The target was thiamine biosynthesis protein ThiS from Bacteroidales.

Target sequence: MKVFLNHQEICVGSRVTLRDLLAGRSMTGDGTSVAVNNRIVDKEEWRETFLANGDKVTVIKSVGIK

Starting minibinder sequence: MSKRERARRAIREFADALRREAAKSERQIVFLEGALFYALETGQVREGREIIFDILDSFGLAGAREELRRVLEVLEEALQ

Predicted complex (target, then binder):
Amino acid sequence: MKVFLNHQEICVGSRVTLRDLLAGRSMTGDGTSVAVNNRIVDKEEWRETFLANGDKVTVIKSVGIK
Amino acid sequence: MSKRERARRAIREFADALRREAAKSERQIVFLEGALFYALETGQVREGREIIFDILDSFGLAGAREELRRVLEVLEEALQ
Repeated sequence: MKVFLNHQEICVGSRVTLRDLLAGRSMTGDGTSVAVNNRIVDKEEWRETFLANGDKVTVIKSVGIK
Repeated sequence: MSKRERARRAIREFADALRREAAKSERQIVFLEGALFYALETGQVREGREIIFDILDSFGLAGAREELRRVLEVLEEALQ
């Protein structure tokens, strides 16, 4: 299936969670904030948030530390 | 003050303005502020523009669209 990660279309497997997507792209570190379809998804919910075809995933890393 | 410092100041002032307008969701303001900083630091302001506007609208902050547009222009100038 296809999802959008920060405006970029990518192919992912079926039954992929948000945690799976982020881990595969090394985006699970501290300071990472995520929204799916513009709804903020807390880190505790990443493993339970399954992606659907056409989902918009917005990922932000905090750069304000430096 | 450098262009990047002006851009960072513009982002902070935008977030502060949202806080003053009784936008009560601090999480949403922090997320939006973070999206702007991320766009500036990665140089992805053009790519992130529509995403950031979509976030603003979905958070119920559509009244700040014109102010957001002006902030994004400052960011784009800083990356010129």

All structures and effects on binding described here were computed, and none was measured experimentally.

## Mutant 1: I55L

I55L, in helix 3 of the binder, greatly improved predicted binding over the starting design. Ile55 had only grazed target Asn38 and Thr58, whereas leucine settled against Asn38. The two side chains are the same size, but leucine branches farther from the backbone and suits a helix better, and either property may have helped. This mutant became the template, the design on which further mutations were made.

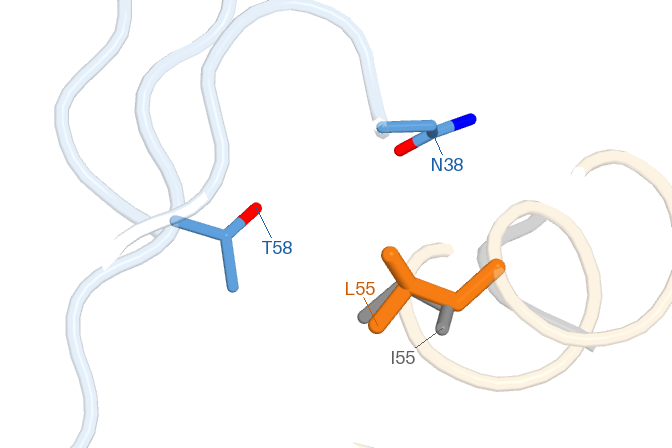
I55L, with the old side chain in gray, the new one in orange, and target Asn38 and Thr58 in blue. Throughout, dashed lines are the polar contacts of just the one model drawn; the text follows the consensus of the predictions, so the two can differ.

## Mutant 2: F31L

With F31L in helix 2, the binder was far less likely to bind, by the model. Phe31 had covered a patch formed by target Ser33, Val34, Ala35, Thr58 and Ile60 in the strands and Ile40 in a loop. The leucine mutant could not be placed reliably on the target. Leucine is hydrophobic too, but it probably could not replace the broad, flat ring on this surface. The template kept Phe31.

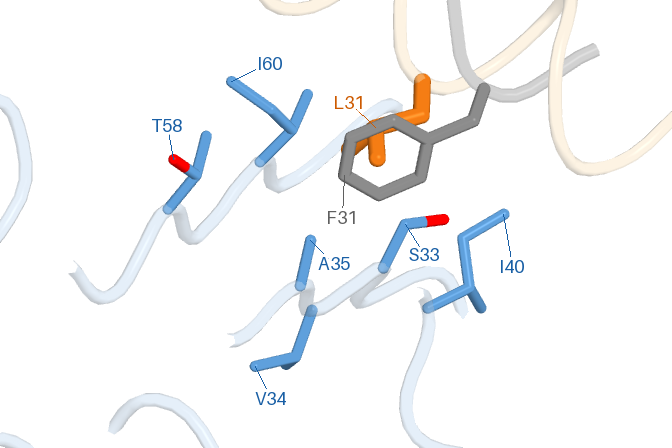
F31L beside target Ser33, Val34, Ala35, Ile40, Thr58 and Ile60.

## Mutant 3: F31L and I51M

Combining F31L with I51M sharply reduced predicted binding. In the template, Ile51 of helix 3 rested against target loop residues Asn6 and His7, while Phe31 covered the strands. The mutant's binding position was too uncertain to assign contacts. Since F31L had been very damaging alone, this discarded pair revealed little about methionine at position 51.

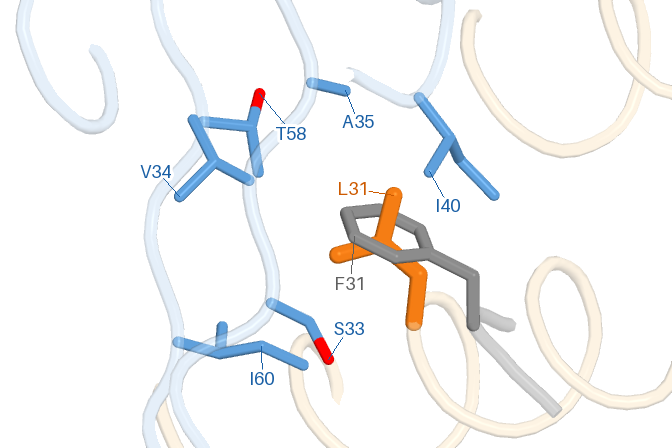
The F31L mutation of mutant 3, with the target patch around Ala35, Ile40 and Ile60.

## Mutant 4: F31I

F31I strongly reduced predicted binding and was not kept. No dependable arrangement of the complex emerged once isoleucine replaced the ring that had lain across the target's strands. Moving the branch point relative to leucine did not help, which suggested that the patch needed more than a hydrophobic group of this size.

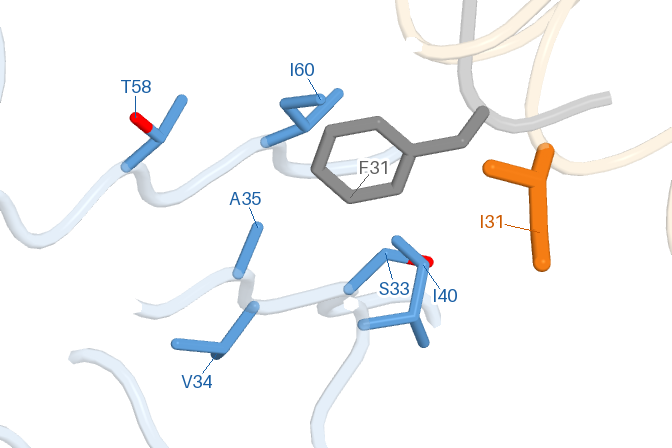
F31I facing target Ser33, Val34, Ala35, Ile40, Thr58 and Ile60.

## Mutant 5: F37W

F37W, in helix 2, left predicted binding essentially unchanged. Binder Phe37 had leaned on target Ile65, and tryptophan kept that contact while also reaching Lys66, the target's last residue. Chain ends are often mobile, so extra contact there may have been worth little. The template retained phenylalanine.

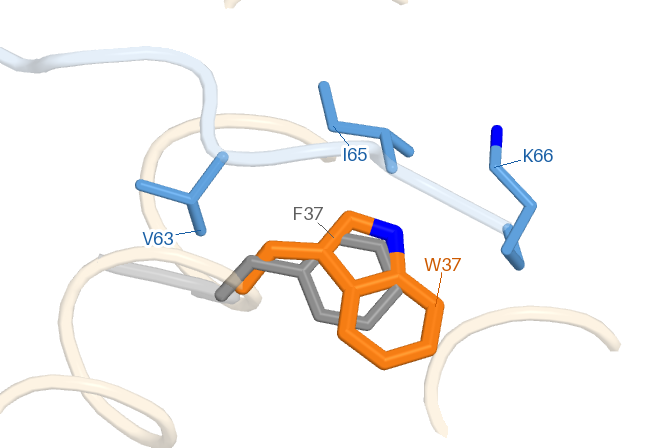
F37W near target Val63, Ile65 and Lys66.

## Mutant 6: F31L and Y38K

The mutant carrying F31L and Y38K was much less likely to bind, by the model, and was dropped. Both mutations removed aromatic rings from helix 2, where Tyr38 had lain against target Ile60 and Lys61 and Phe31 had also met Ile60. The resulting complex was too uncertain to interpret. A lysine near target Lys61 might be repelled, but its effect could not be separated from that of F31L.

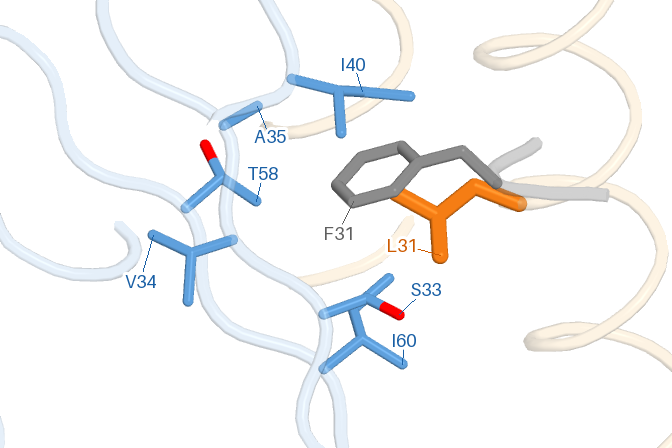
The F31L mutation of mutant 6, with target residues including Ala35, Ile40 and Ile60.

## Mutant 7: R27V and E47Q

R27V together with E47Q reduced predicted binding. Arg27, in binder helix 2, had contacted target Ile40 and formed a salt bridge with Asp42, and valine preserved only the Ile40 contact. In helix 3, Gln47 brushed target His7 just as glutamate had, and binder Glu50 gained contact with that histidine. The lost salt bridge was a plausible cause, although neither mutation was tested alone. Neither was kept.

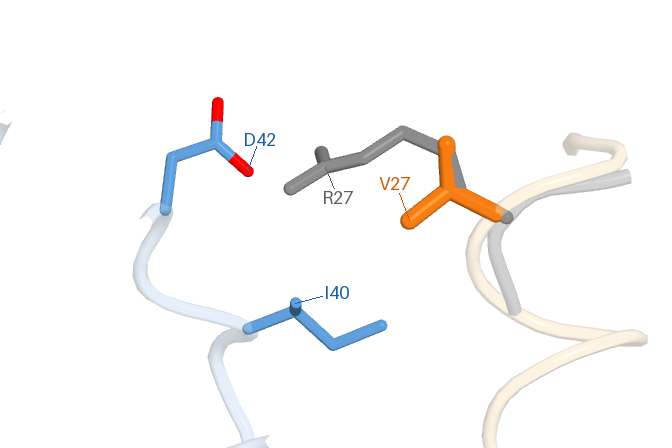
R27V next to target Ile40 and Asp42.

## Mutant 8: S58D

S58D, in helix 3, caused a large reduction in predicted binding. Serine and aspartate both sat against target Asn38 and hydrogen bonded to it, so the contacts did not explain the result. One possibility is the cost of partly removing a charged group from water. Ser58 stayed in the template.

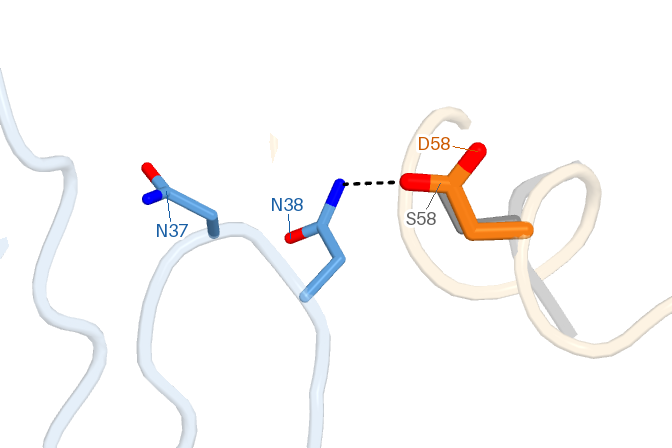
S58D alongside target Asn37 and Asn38.

## Mutant 9: F31D and E47A

When F31D and E47A were introduced together, predicted binding was greatly reduced, and the binder had no trustworthy placement. Aspartate put a short, charged side chain where Phe31 had covered a largely nonpolar patch, while alanine removed a side chain that had only skimmed target His7. The earlier single mutations at position 31 made F31D the likelier cause. The template stayed as it was.

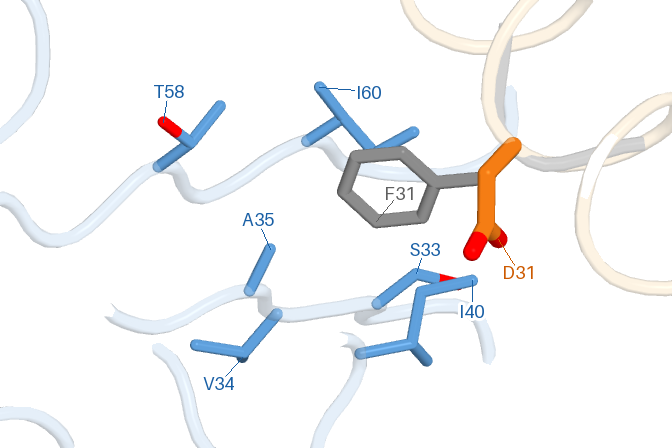
F31D, with the mutant laid onto the earlier design's pose, near target Ser33, Val34, Ala35, Ile40, Thr58 and Ile60.

## Mutant 10: R12N and S58T

R12N with S58T made the binder less likely to bind, by the model. Arg12 in helix 1 had made no lasting target contact, and asparagine there only just reached target Lys66. Thr58 retained serine's contact and hydrogen bond with target Asn38. Elsewhere, target Lys66 gained a salt bridge with binder Glu33 and contact with binder Phe37. These contacts did not account for the decline, which could have come from either mutation, and both were set aside.

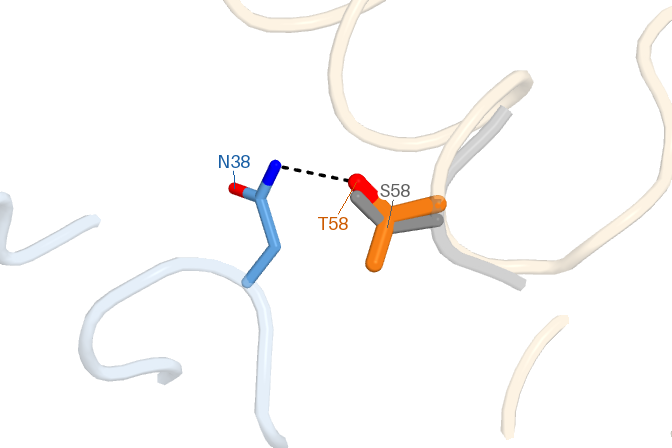
S58T beside target Asn38.

## Mutant 11: I51V

I51V reduced predicted binding and was not carried forward. Binder Ile51 had fitted against target Asn6 and His7, whereas valine made only glancing contact with those residues and Thr58. Valine is one carbon smaller, and that lost reach probably loosened the fit between helix 3 and this target loop.

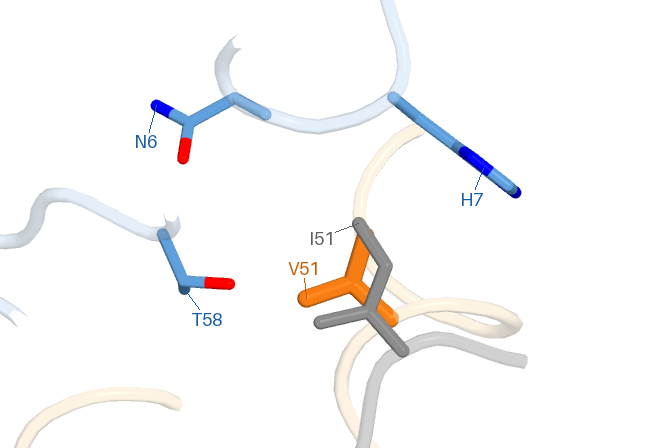
I51V with target Asn6, His7 and Thr58.

## Mutant 12: F31M

After F31M, predicted binding was severely reduced. Methionine reached the same target residues as phenylalanine, but binder Tyr38 lost its contact with target Ile60, and Leu55 lost its contact with target Asn38. New contacts appeared at the target's tail, from binder Arg8 to Ile65 and from binder Phe37 to Lys66. A flexible chain could apparently span the patch without seating the helices as the rigid ring did. Phe31 was retained.

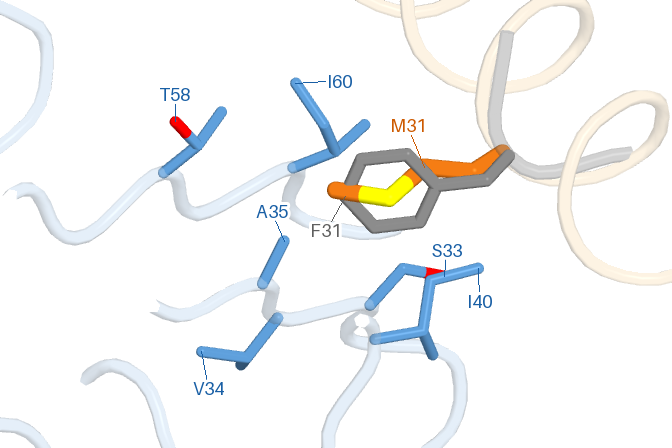
F31M over target Ser33, Val34, Ala35, Ile40, Thr58 and Ile60.

## Mutant 13: Q28Y and D54E

Pairing Q28Y with D54E reduced predicted binding. In helix 2, Tyr28 made fuller contact with target Ile40 than glutamine had. In helix 3, Glu54 kept the salt bridge to target Lys56 but lost the backbone hydrogen bond that had linked Asp54 with target Asn38. Binder Phe31 also lost contact with target Thr58. The longer acid may have fitted less well, or the tyrosine may have shifted helix 2. Neither mutation entered the template.

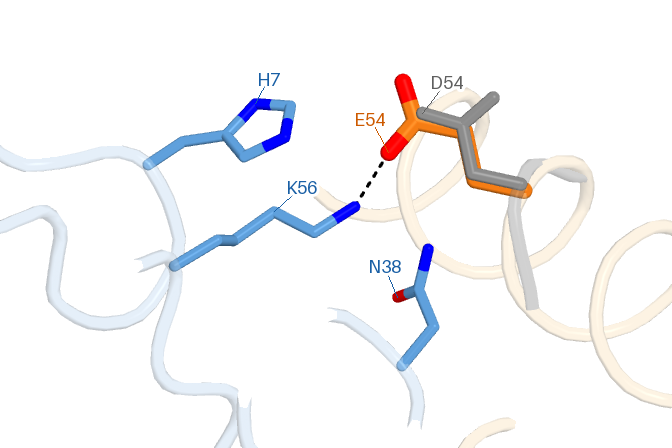
D54E among target His7, Asn38 and Lys56.

## Mutant 14: E47K

The charge reversal E47K left the binder less likely to bind, by the model. The faint contact between Glu47 and target His7 disappeared, while binder Phe37 gained contact with target Lys66. Such small changes offered little explanation, though the negative charge may have mattered at longer range or within the binder. The template kept Glu47.

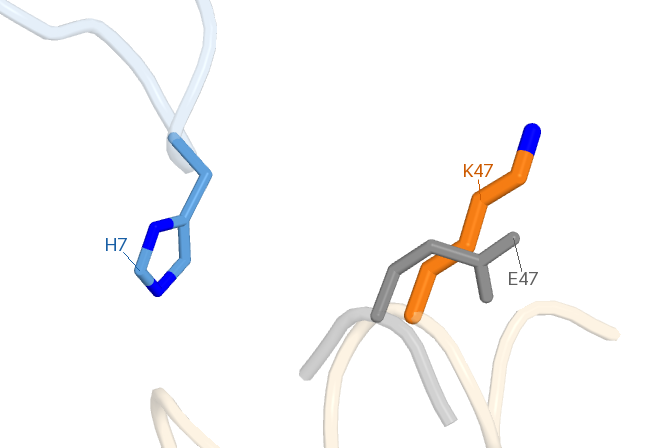
E47K near target His7.

## Mutant 15: F37L

With F37L, predicted binding was about the same as for the template. Leucine gave up the contact with target Ile65 and only brushed Val63. Taken with F37W, this suggested that position 37 tolerated hydrophobic side chains of different sizes and contributed little through the target's tail. The mutation was not adopted.

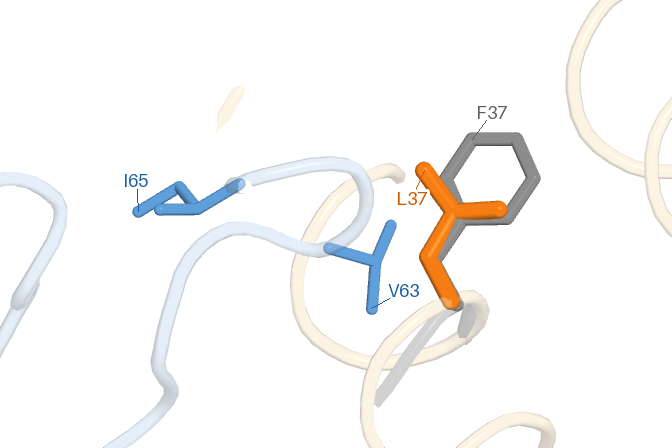
F37L beside target Val63 and Ile65.

## Mutant 16: L55V

L55V greatly reduced predicted binding. Binder Leu55 had nestled against target Asn38, but with valine the model could not settle on a binding position. Valine and the original isoleucine both branch next to the backbone, and both fared much worse than leucine. This supported the idea that leucine's reach or helix preference mattered, and it remained in the template.

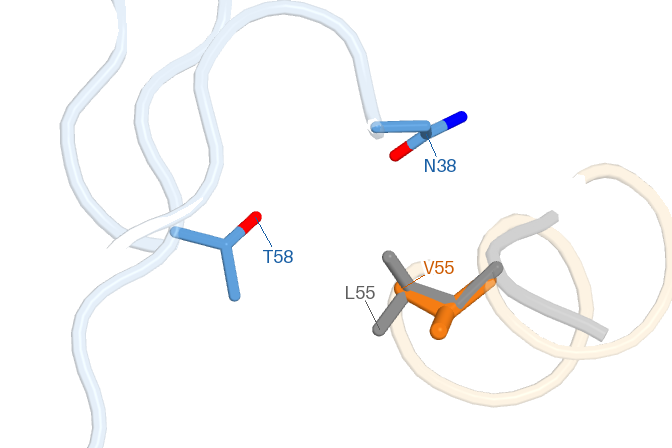
L55V facing target Asn38 and Thr58.

## Mutant 17: G48W and F59Y

G48W and F59Y, both in helix 3, together improved predicted binding. Gly48 had made no consistent target contact, whereas tryptophan spanned from target Asn6 to the strand residues Thr58 and Ile60. Phe59 had rested on target Ile40; tyrosine instead lay against Asn38 and hydrogen bonded to its backbone. Binder Asp54 also gained a hydrogen bond to Asn38. Filling vacant space and adding polar contacts could both have helped, but their shares were not isolated. The double mutant became the template.

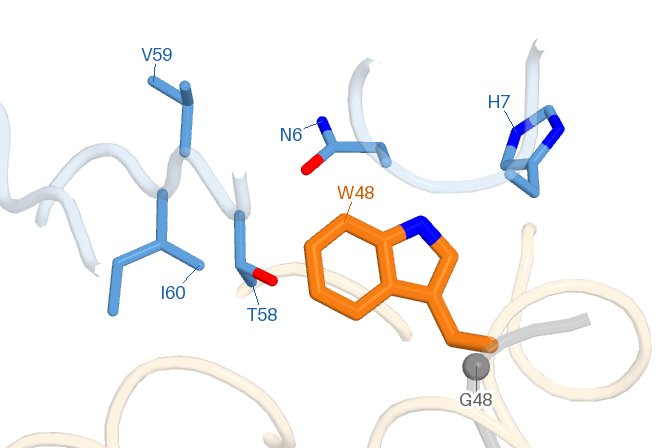
G48W with target Asn6, His7, Thr58, Val59 and Ile60.

## Mutant 18: A23P

A23P made the binder far more likely to bind, by the model, and was kept. Position 23 lay in the loop before helix 2, and neither alanine nor proline made persistent contact with the target, so contacts did not explain the gain. Proline restricts the backbone and may have steadied the loop, helping to position the helix that carried Arg27 and Phe31.

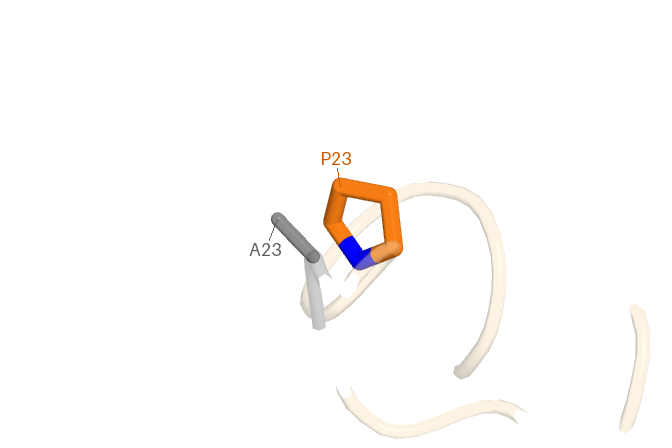
A23P in the binder, with no target residue close enough to be drawn.

## The final design and what the target favored

Mutant 18 was the best design overall. It carried A23P, G48W, I55L and F59Y, its predicted binding was greatly improved over the start, and its interface was modelled with confidence.

Final sequence: MSKRERARRAIREFADALRREAPKSERQIVFLEGALFYALETGQVREWREIIFDLLDSYGLAGAREELRRVLEVLEEALQ

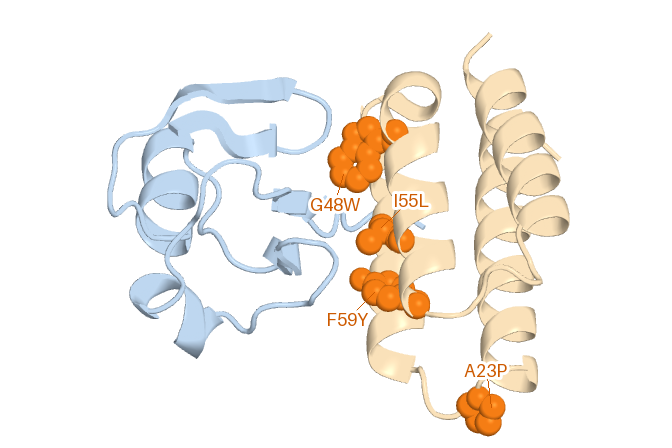
The whole final complex, with the target in pale blue, the binder in pale orange, and side chains that differ from the start as orange spheres.

On binder helix 2, the predictions most clearly favored phenylalanine at position 31, lying across the target patch around Ala35, Ile40 and Ile60. Leucine, isoleucine and methionine each carried a large penalty, as did a pair that included aspartate. On either side of that ring, binder Arg27 paired with target Asp42, and binder Tyr38 met target Ile60 and Lys61. Both appeared worth keeping, although each was changed only alongside another mutation.

On helix 3, the predictions favored hydrophobic side chains with enough reach: Ile51 against target Asn6 and His7, and Leu55 against target Asn38. They also favored hydrogen bonding around Asn38, from a small neutral Ser58, from Tyr59, and from Asp54, which formed a salt bridge with target Lys56 as well. The large ring of Trp48 extended the interface over target Asn6, Thr58 and Ile60, with its benefit shown only in combination with Tyr59. Changes to avoid included valine at 51 or 55, aspartate at 58 and lysine at 47.

Outside this core, the predictions favored proline at binder loop position 23, while no mutant that added contacts with target Ile65 or Lys66 improved. They pointed to a binder that covers the target's strands with aromatic rings and fits closely around Asn38.